A protein surface that mixes exposed hydrophobic side chains with lysines and arginines poses two chemical problems at once: a binder must cover the nonpolar area while leaving each nearby charge paired or in water. The site considered here, on a largely helical Hpt domain protein from Eubacteriales, is such a surface.

Target sequence: MNVEECYTKIGGSYATAVRLFKTDERIIKYFKIMQKDTNLDVLCKALEQNDYETAFCAAHTLKGLALNMQFTALADEVSALTELLRPREANVNIMPLLSKTKQTYQTTLSYIDTCLESTERRSCCEYER

Starting antibody Fv: VH: QVQLQQSGPRLVRPSQTLSLTCAISGDSPNPILIEESWIRQSPSRGLEWLGRTIRFFRWLNDYAVSVKSRITVNPDTSRNQFTLQLNSVTPEDTALYYCARFEDYMGDEDEPQEYWGQGTLVTVSS VL: QSALTQPASVSGSPGQSITISCTGTSSDEDLLTMVSWYQQHPDKAPKVLLYEVNIRASGVSSRFSGSKSGNTASLTISGLQAEDQADYHCSSDIGPTETVFGGGTKLTVL

All structures and outcomes below are computed predictions, and real binding may differ. Numbering is sequential along each chain. Antibody residues are marked heavy-chain or light-chain, and all others belong to the target.

In the starting design, heavy-chain F56 and F57 of CDR-H2 cover a patch around L65, while heavy-chain M106 of CDR-H3 lies against L20 and F21. Acidic antibody side chains pair with R26, K29 and K36. This design is the initial running best, and each new design modifies the running best and is compared with it.

The first replacement, heavy-chain R58Q, removes a CDR-H2 arginine that hydrogen-bonds to T38. Predicted affinity rises, and the replacement is kept. The glutamine bonds to N39 instead. A neutral polar group probably suits this lysine-rich surface better than another positive charge.

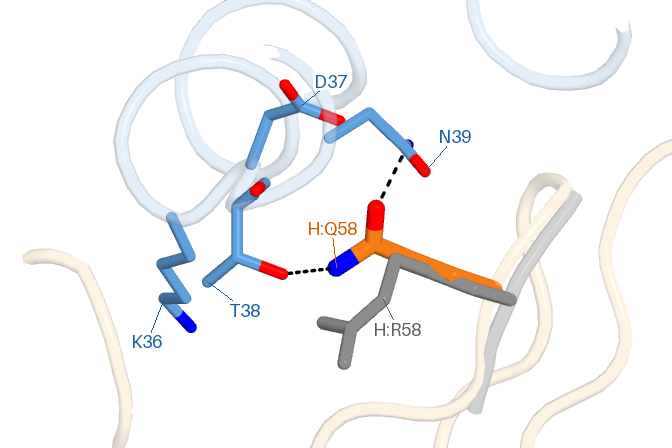
Heavy-chain R58Q beside target K36, D37, T38 and N39, with the old side chain gray, the new one orange and target residues blue. In every panel, a dashed line is a polar contact in that particular model; the text goes by what most predictions agree on, which may be fewer bonds.

Heavy-chain I32F/E35I is combined with light-chain T33N. In CDR-H1, the isoleucine grazes Y30 and N68 and the glutamate forms a salt bridge with K29; the light-chain threonine has no stable contact. The design is far inferior by the score and is dropped. The phenylalanine rests on F21 and Y30 and the asparagine brushes E25, but heavy-chain I35 finds no partner. Losing the salt bridge is a plausible cause, although the replacements are not tested separately.

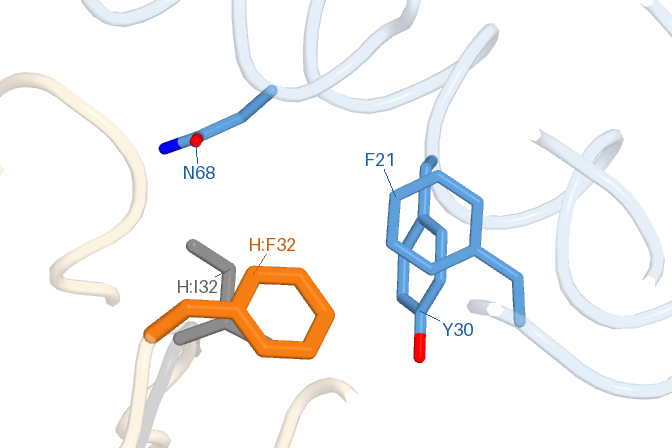
Heavy-chain I32F with target F21, Y30 and N68.

Light-chain D30E lengthens a CDR-L1 aspartate that lies against the similarly charged E120. Predicted affinity is essentially unchanged, so the running best stands. The glutamate sits against E120 too, presumably preserving the repulsion.

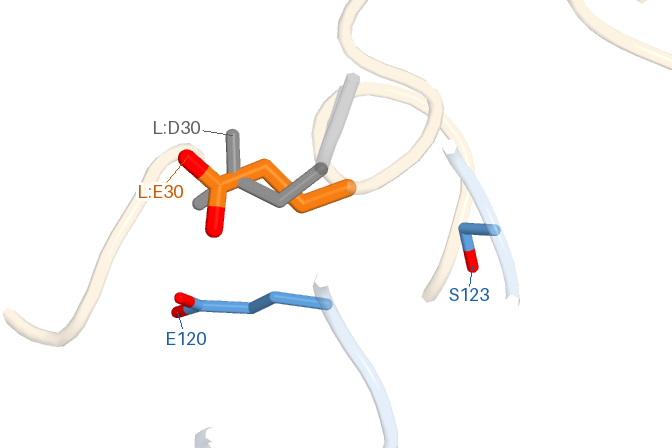
Light-chain D30E near target E120 and S123.

Heavy-chain M106P replaces the methionine nestled against L20, F21 and N68. This design underperforms in silico and is set aside. Proline only skims L20. Its short ring apparently cannot fill the space that the long, flexible methionine occupies.

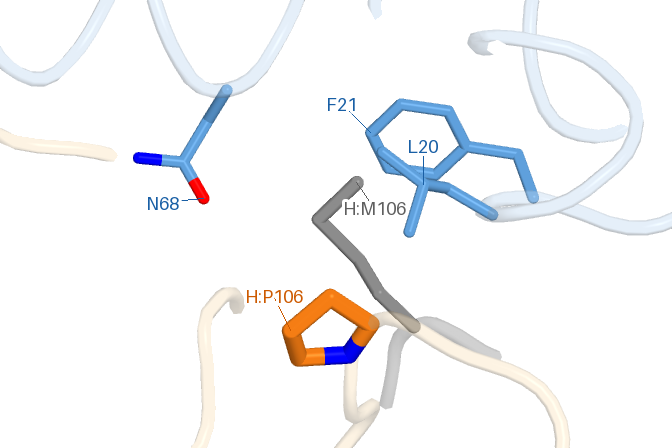
Heavy-chain M106P with target L20, F21 and N68.

The next design joins heavy-chain D104E to light-chain D30E/G95I. The CDR-H3 aspartate pairs with R26 and hydrogen-bonds to Y30, the light-chain aspartate adjoins E120, and the CDR-L3 glycine just reaches K32. The combination is superior by the score and becomes the running best. Heavy-chain E104 keeps its predecessor's partners and adds a salt bridge to K29, while light-chain E30 pairs with K32. Light-chain I95 makes no lasting contact, and light-chain P96 loses a backbone hydrogen bond to K36. The longer reach of glutamate may explain the gain, but no single replacement can be credited, and light-chain D30E alone makes no clear difference.

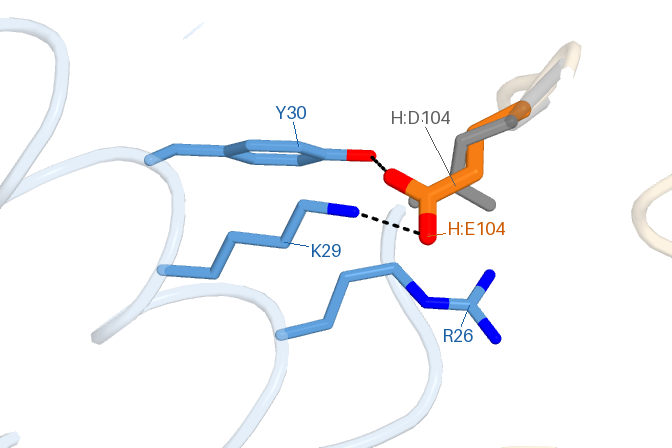
Heavy-chain D104E among target R26, K29 and Y30.

Light-chain M34K alters a CDR-L1 methionine in marginal contact with K29. Predicted affinity falls, and methionine stays. The lysine approaches E25 and K29 without forming a salt bridge. The contacts explain little, though a positive charge near K29 may be unfavorable.

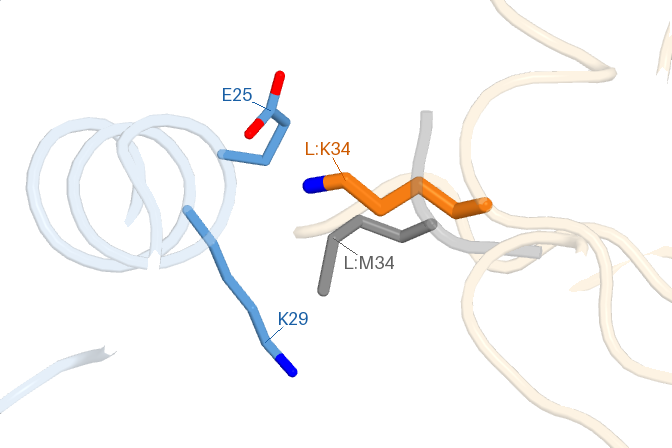
Light-chain M34K near target E25 and K29.

In the same loop, light-chain E29Y removes a negative charge close to E126. The design performs comparably in silico and is not adopted. Tyrosine makes only glancing contact with R121, and the result suggests that the original repulsion costs little.

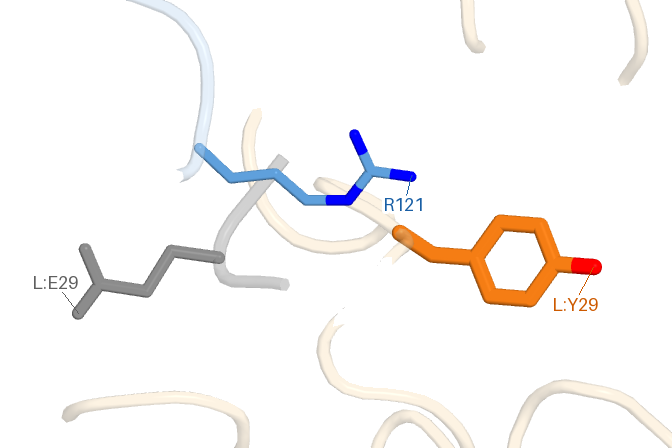
Light-chain E29Y near target R121, with the old binder laid onto the new pose.

Heavy-chain Q58S shortens the glutamine, which by now rests on D37 and hydrogen-bonds to T38 and N39. Predicted affinity holds steady, and glutamine is retained. Serine keeps only the bond to N39. Since both neutral residues make this bond and arginine does not, the bond or the absence of positive charge seems to matter more than length.

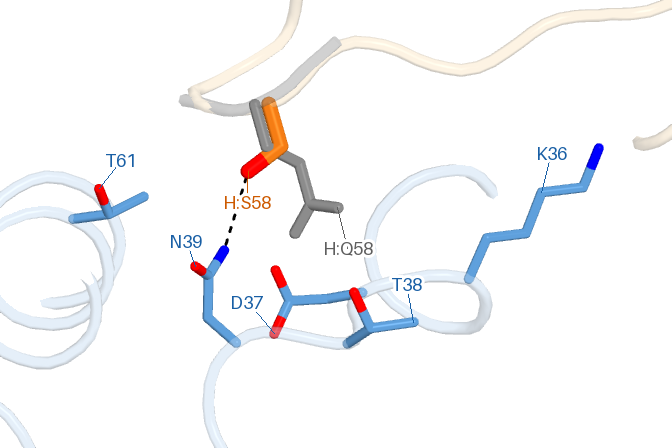
Heavy-chain Q58S with target K36, D37, T38, N39 and T61.

Heavy-chain L60D/D108Y comes with light-chain T97W. The CDR-H2 leucine lies along K36, the CDR-H3 aspartate lightly touches R19 and K22, and the CDR-L3 threonine has no consistent partner. Predicted affinity falls sharply, and none is kept. The antibody shifts on the target: the new aspartate pairs with R26 and K29, the tyrosine bonds to Q70, and the tryptophan meets E25. These contacts look reasonable individually, but they probably fail to compensate for disturbing the original fit.

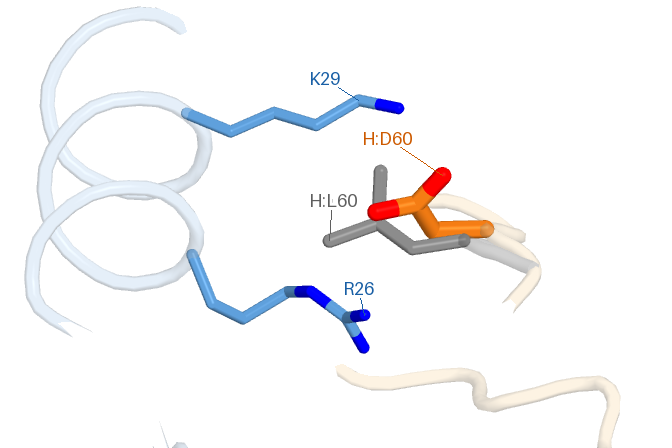
Heavy-chain L60D with target R26 and K29, the old binder superimposed on the new pose.

Another design pairs heavy-chain Y105F with light-chain D28N/E29I. The tyrosine grazes L20 and R26, the aspartate grazes Y127, and the glutamate lies near E126. The result is about level by the score, leaving the running best in place. Phenylalanine makes the same faint contacts, asparagine loses touch with the target, and isoleucine settles against C124 and Y127. As with tyrosine at light-chain position 29, this edge of the site appears tolerant.

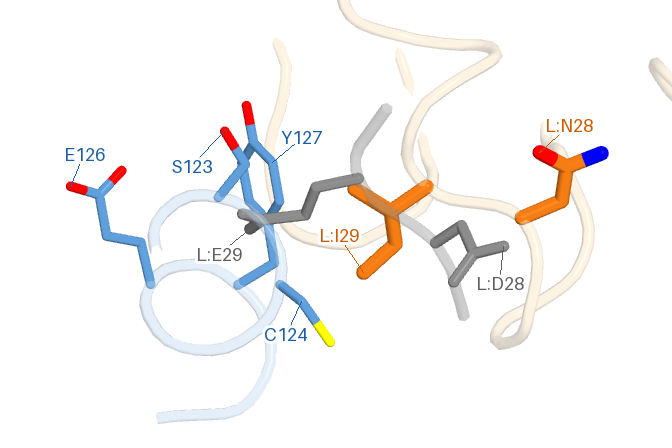
Light-chain D28N/E29I beside target S123, C124, E126 and Y127.

Light-chain P96F exchanges a CDR-L3 proline that leans on K32. The design outperforms the running best in silico and takes its place. Phenylalanine spans K32, I33 and K36, while light-chain I95 now meets K32 and heavy-chain D108 pairs with K22. Lysine has a hydrocarbon stem beneath its charge, so the ring likely benefits from a nonpolar surface formed by these stems and I33.

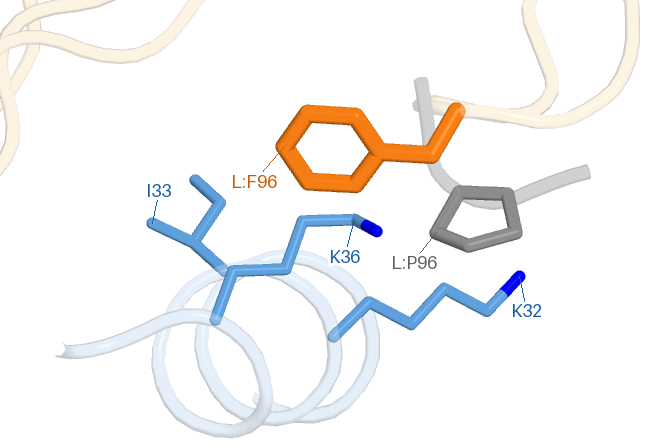
Light-chain P96F with target K32, I33 and K36.

Heavy-chain F57L/P112Q is tried with light-chain E30Q. The phenylalanine covers G64, L65 and N68, the CDR-H3 proline lies against R26, and the glutamate pairs with K32. The design underperforms by a wide margin in silico and is discarded. Leucine reaches only L65, heavy-chain Q112 scarcely meets R26, and light-chain Q30 trades the salt bridge for a hydrogen bond to S123. Lost packing is a likely contributor, since a glycine such as G64 leaves a shallow hollow suited to a flat ring, but the effects cannot be separated.

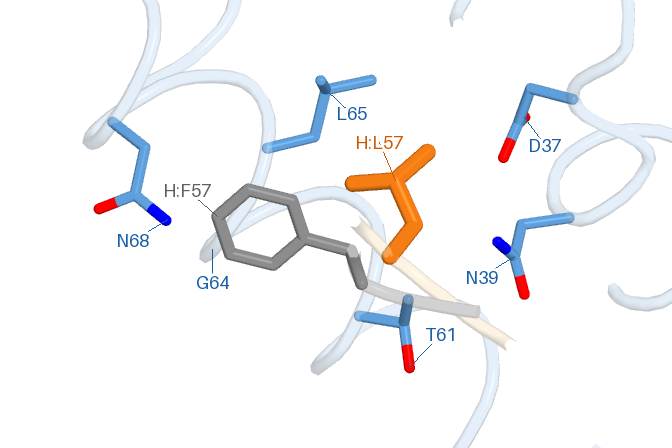
Heavy-chain F57L with target residues including G64, L65 and N68.

Heavy-chain F56G/E104K is combined with light-chain F96T. Heavy-chain F56 sits among Y30, I33, L65 and M69, the glutamate engages K29 and Y30, and light-chain F96 covers K32, I33 and K36. Predicted affinity falls steeply, and the running best is retained. The antibody can no longer be placed reliably, so no new contacts can be assigned. Removing both rings while reversing a charge beside K29 plausibly undermines packing and electrostatics together.

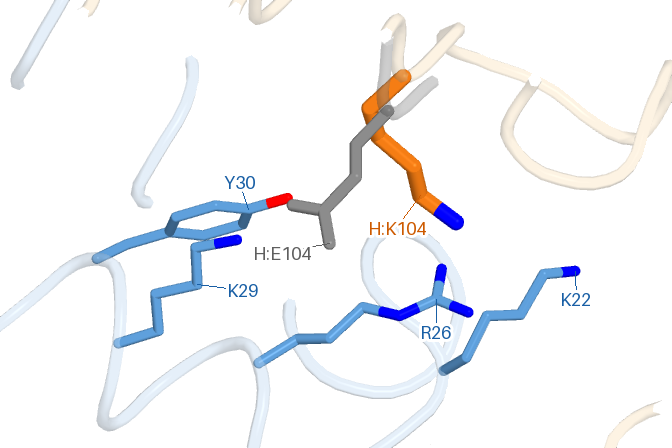
Heavy-chain E104K with target K22, R26, K29 and Y30, the variant laid onto the earlier design's pose.

Light-chain E30D restores aspartate in place of the glutamate paired with K32. The two designs are roughly equal by the score, and glutamate remains. The aspartate loses the salt bridge and only brushes T119 and E120. That bridge therefore seems to contribute little, perhaps because water competes for both charges.

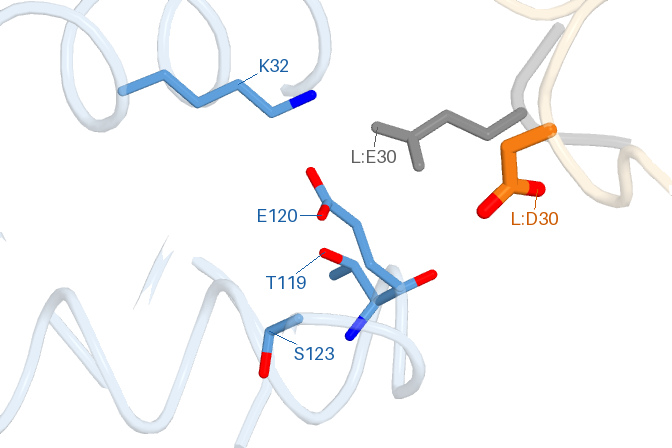
Light-chain E30D with target K32, T119, E120 and S123.

The best design overall carries heavy-chain R58Q/D104E and light-chain D30E/G95I/P96F. It is far superior to the start by the score, and its interface is predicted with confidence.

Final sequence: VH: QVQLQQSGPRLVRPSQTLSLTCAISGDSPNPILIEESWIRQSPSRGLEWLGRTIRFFQWLNDYAVSVKSRITVNPDTSRNQFTLQLNSVTPEDTALYYCARFEEYMGDEDEPQEYWGQGTLVTVSS VL: QSALTQPASVSGSPGQSITISCTGTSSDEELLTMVSWYQQHPDKAPKVLLYEVNIRASGVSSRFSGSKSGNTASLTISGLQAEDQADYHCSSDIIFTETVFGGGTKLTVL

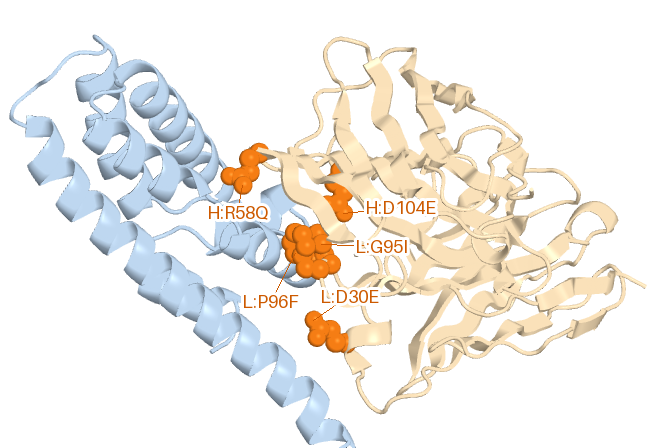
The whole final complex, with the target pale blue, the binder pale orange and side chains that differ from the start as orange spheres.

For this target, the predictions favor large nonpolar side chains bordered by acidic ones. Single replacements support methionine at heavy-chain 106 against L20 and F21, an aromatic ring at light-chain 96 over I33 and its neighboring lysines, and a neutral hydrogen-bonding residue at heavy-chain 58 facing N39. Combined replacements suggest, less directly, keeping aromatic rings at heavy-chain 56 and 57, leucine at heavy-chain 60, and carboxylates at heavy-chain 35 and 104 facing K29. Light-chain positions 29 and 30 allow some latitude. The changes to avoid are shrinking the hydrophobic anchors, removing the acidic partners of K29, and adding positive charge near this already basic surface.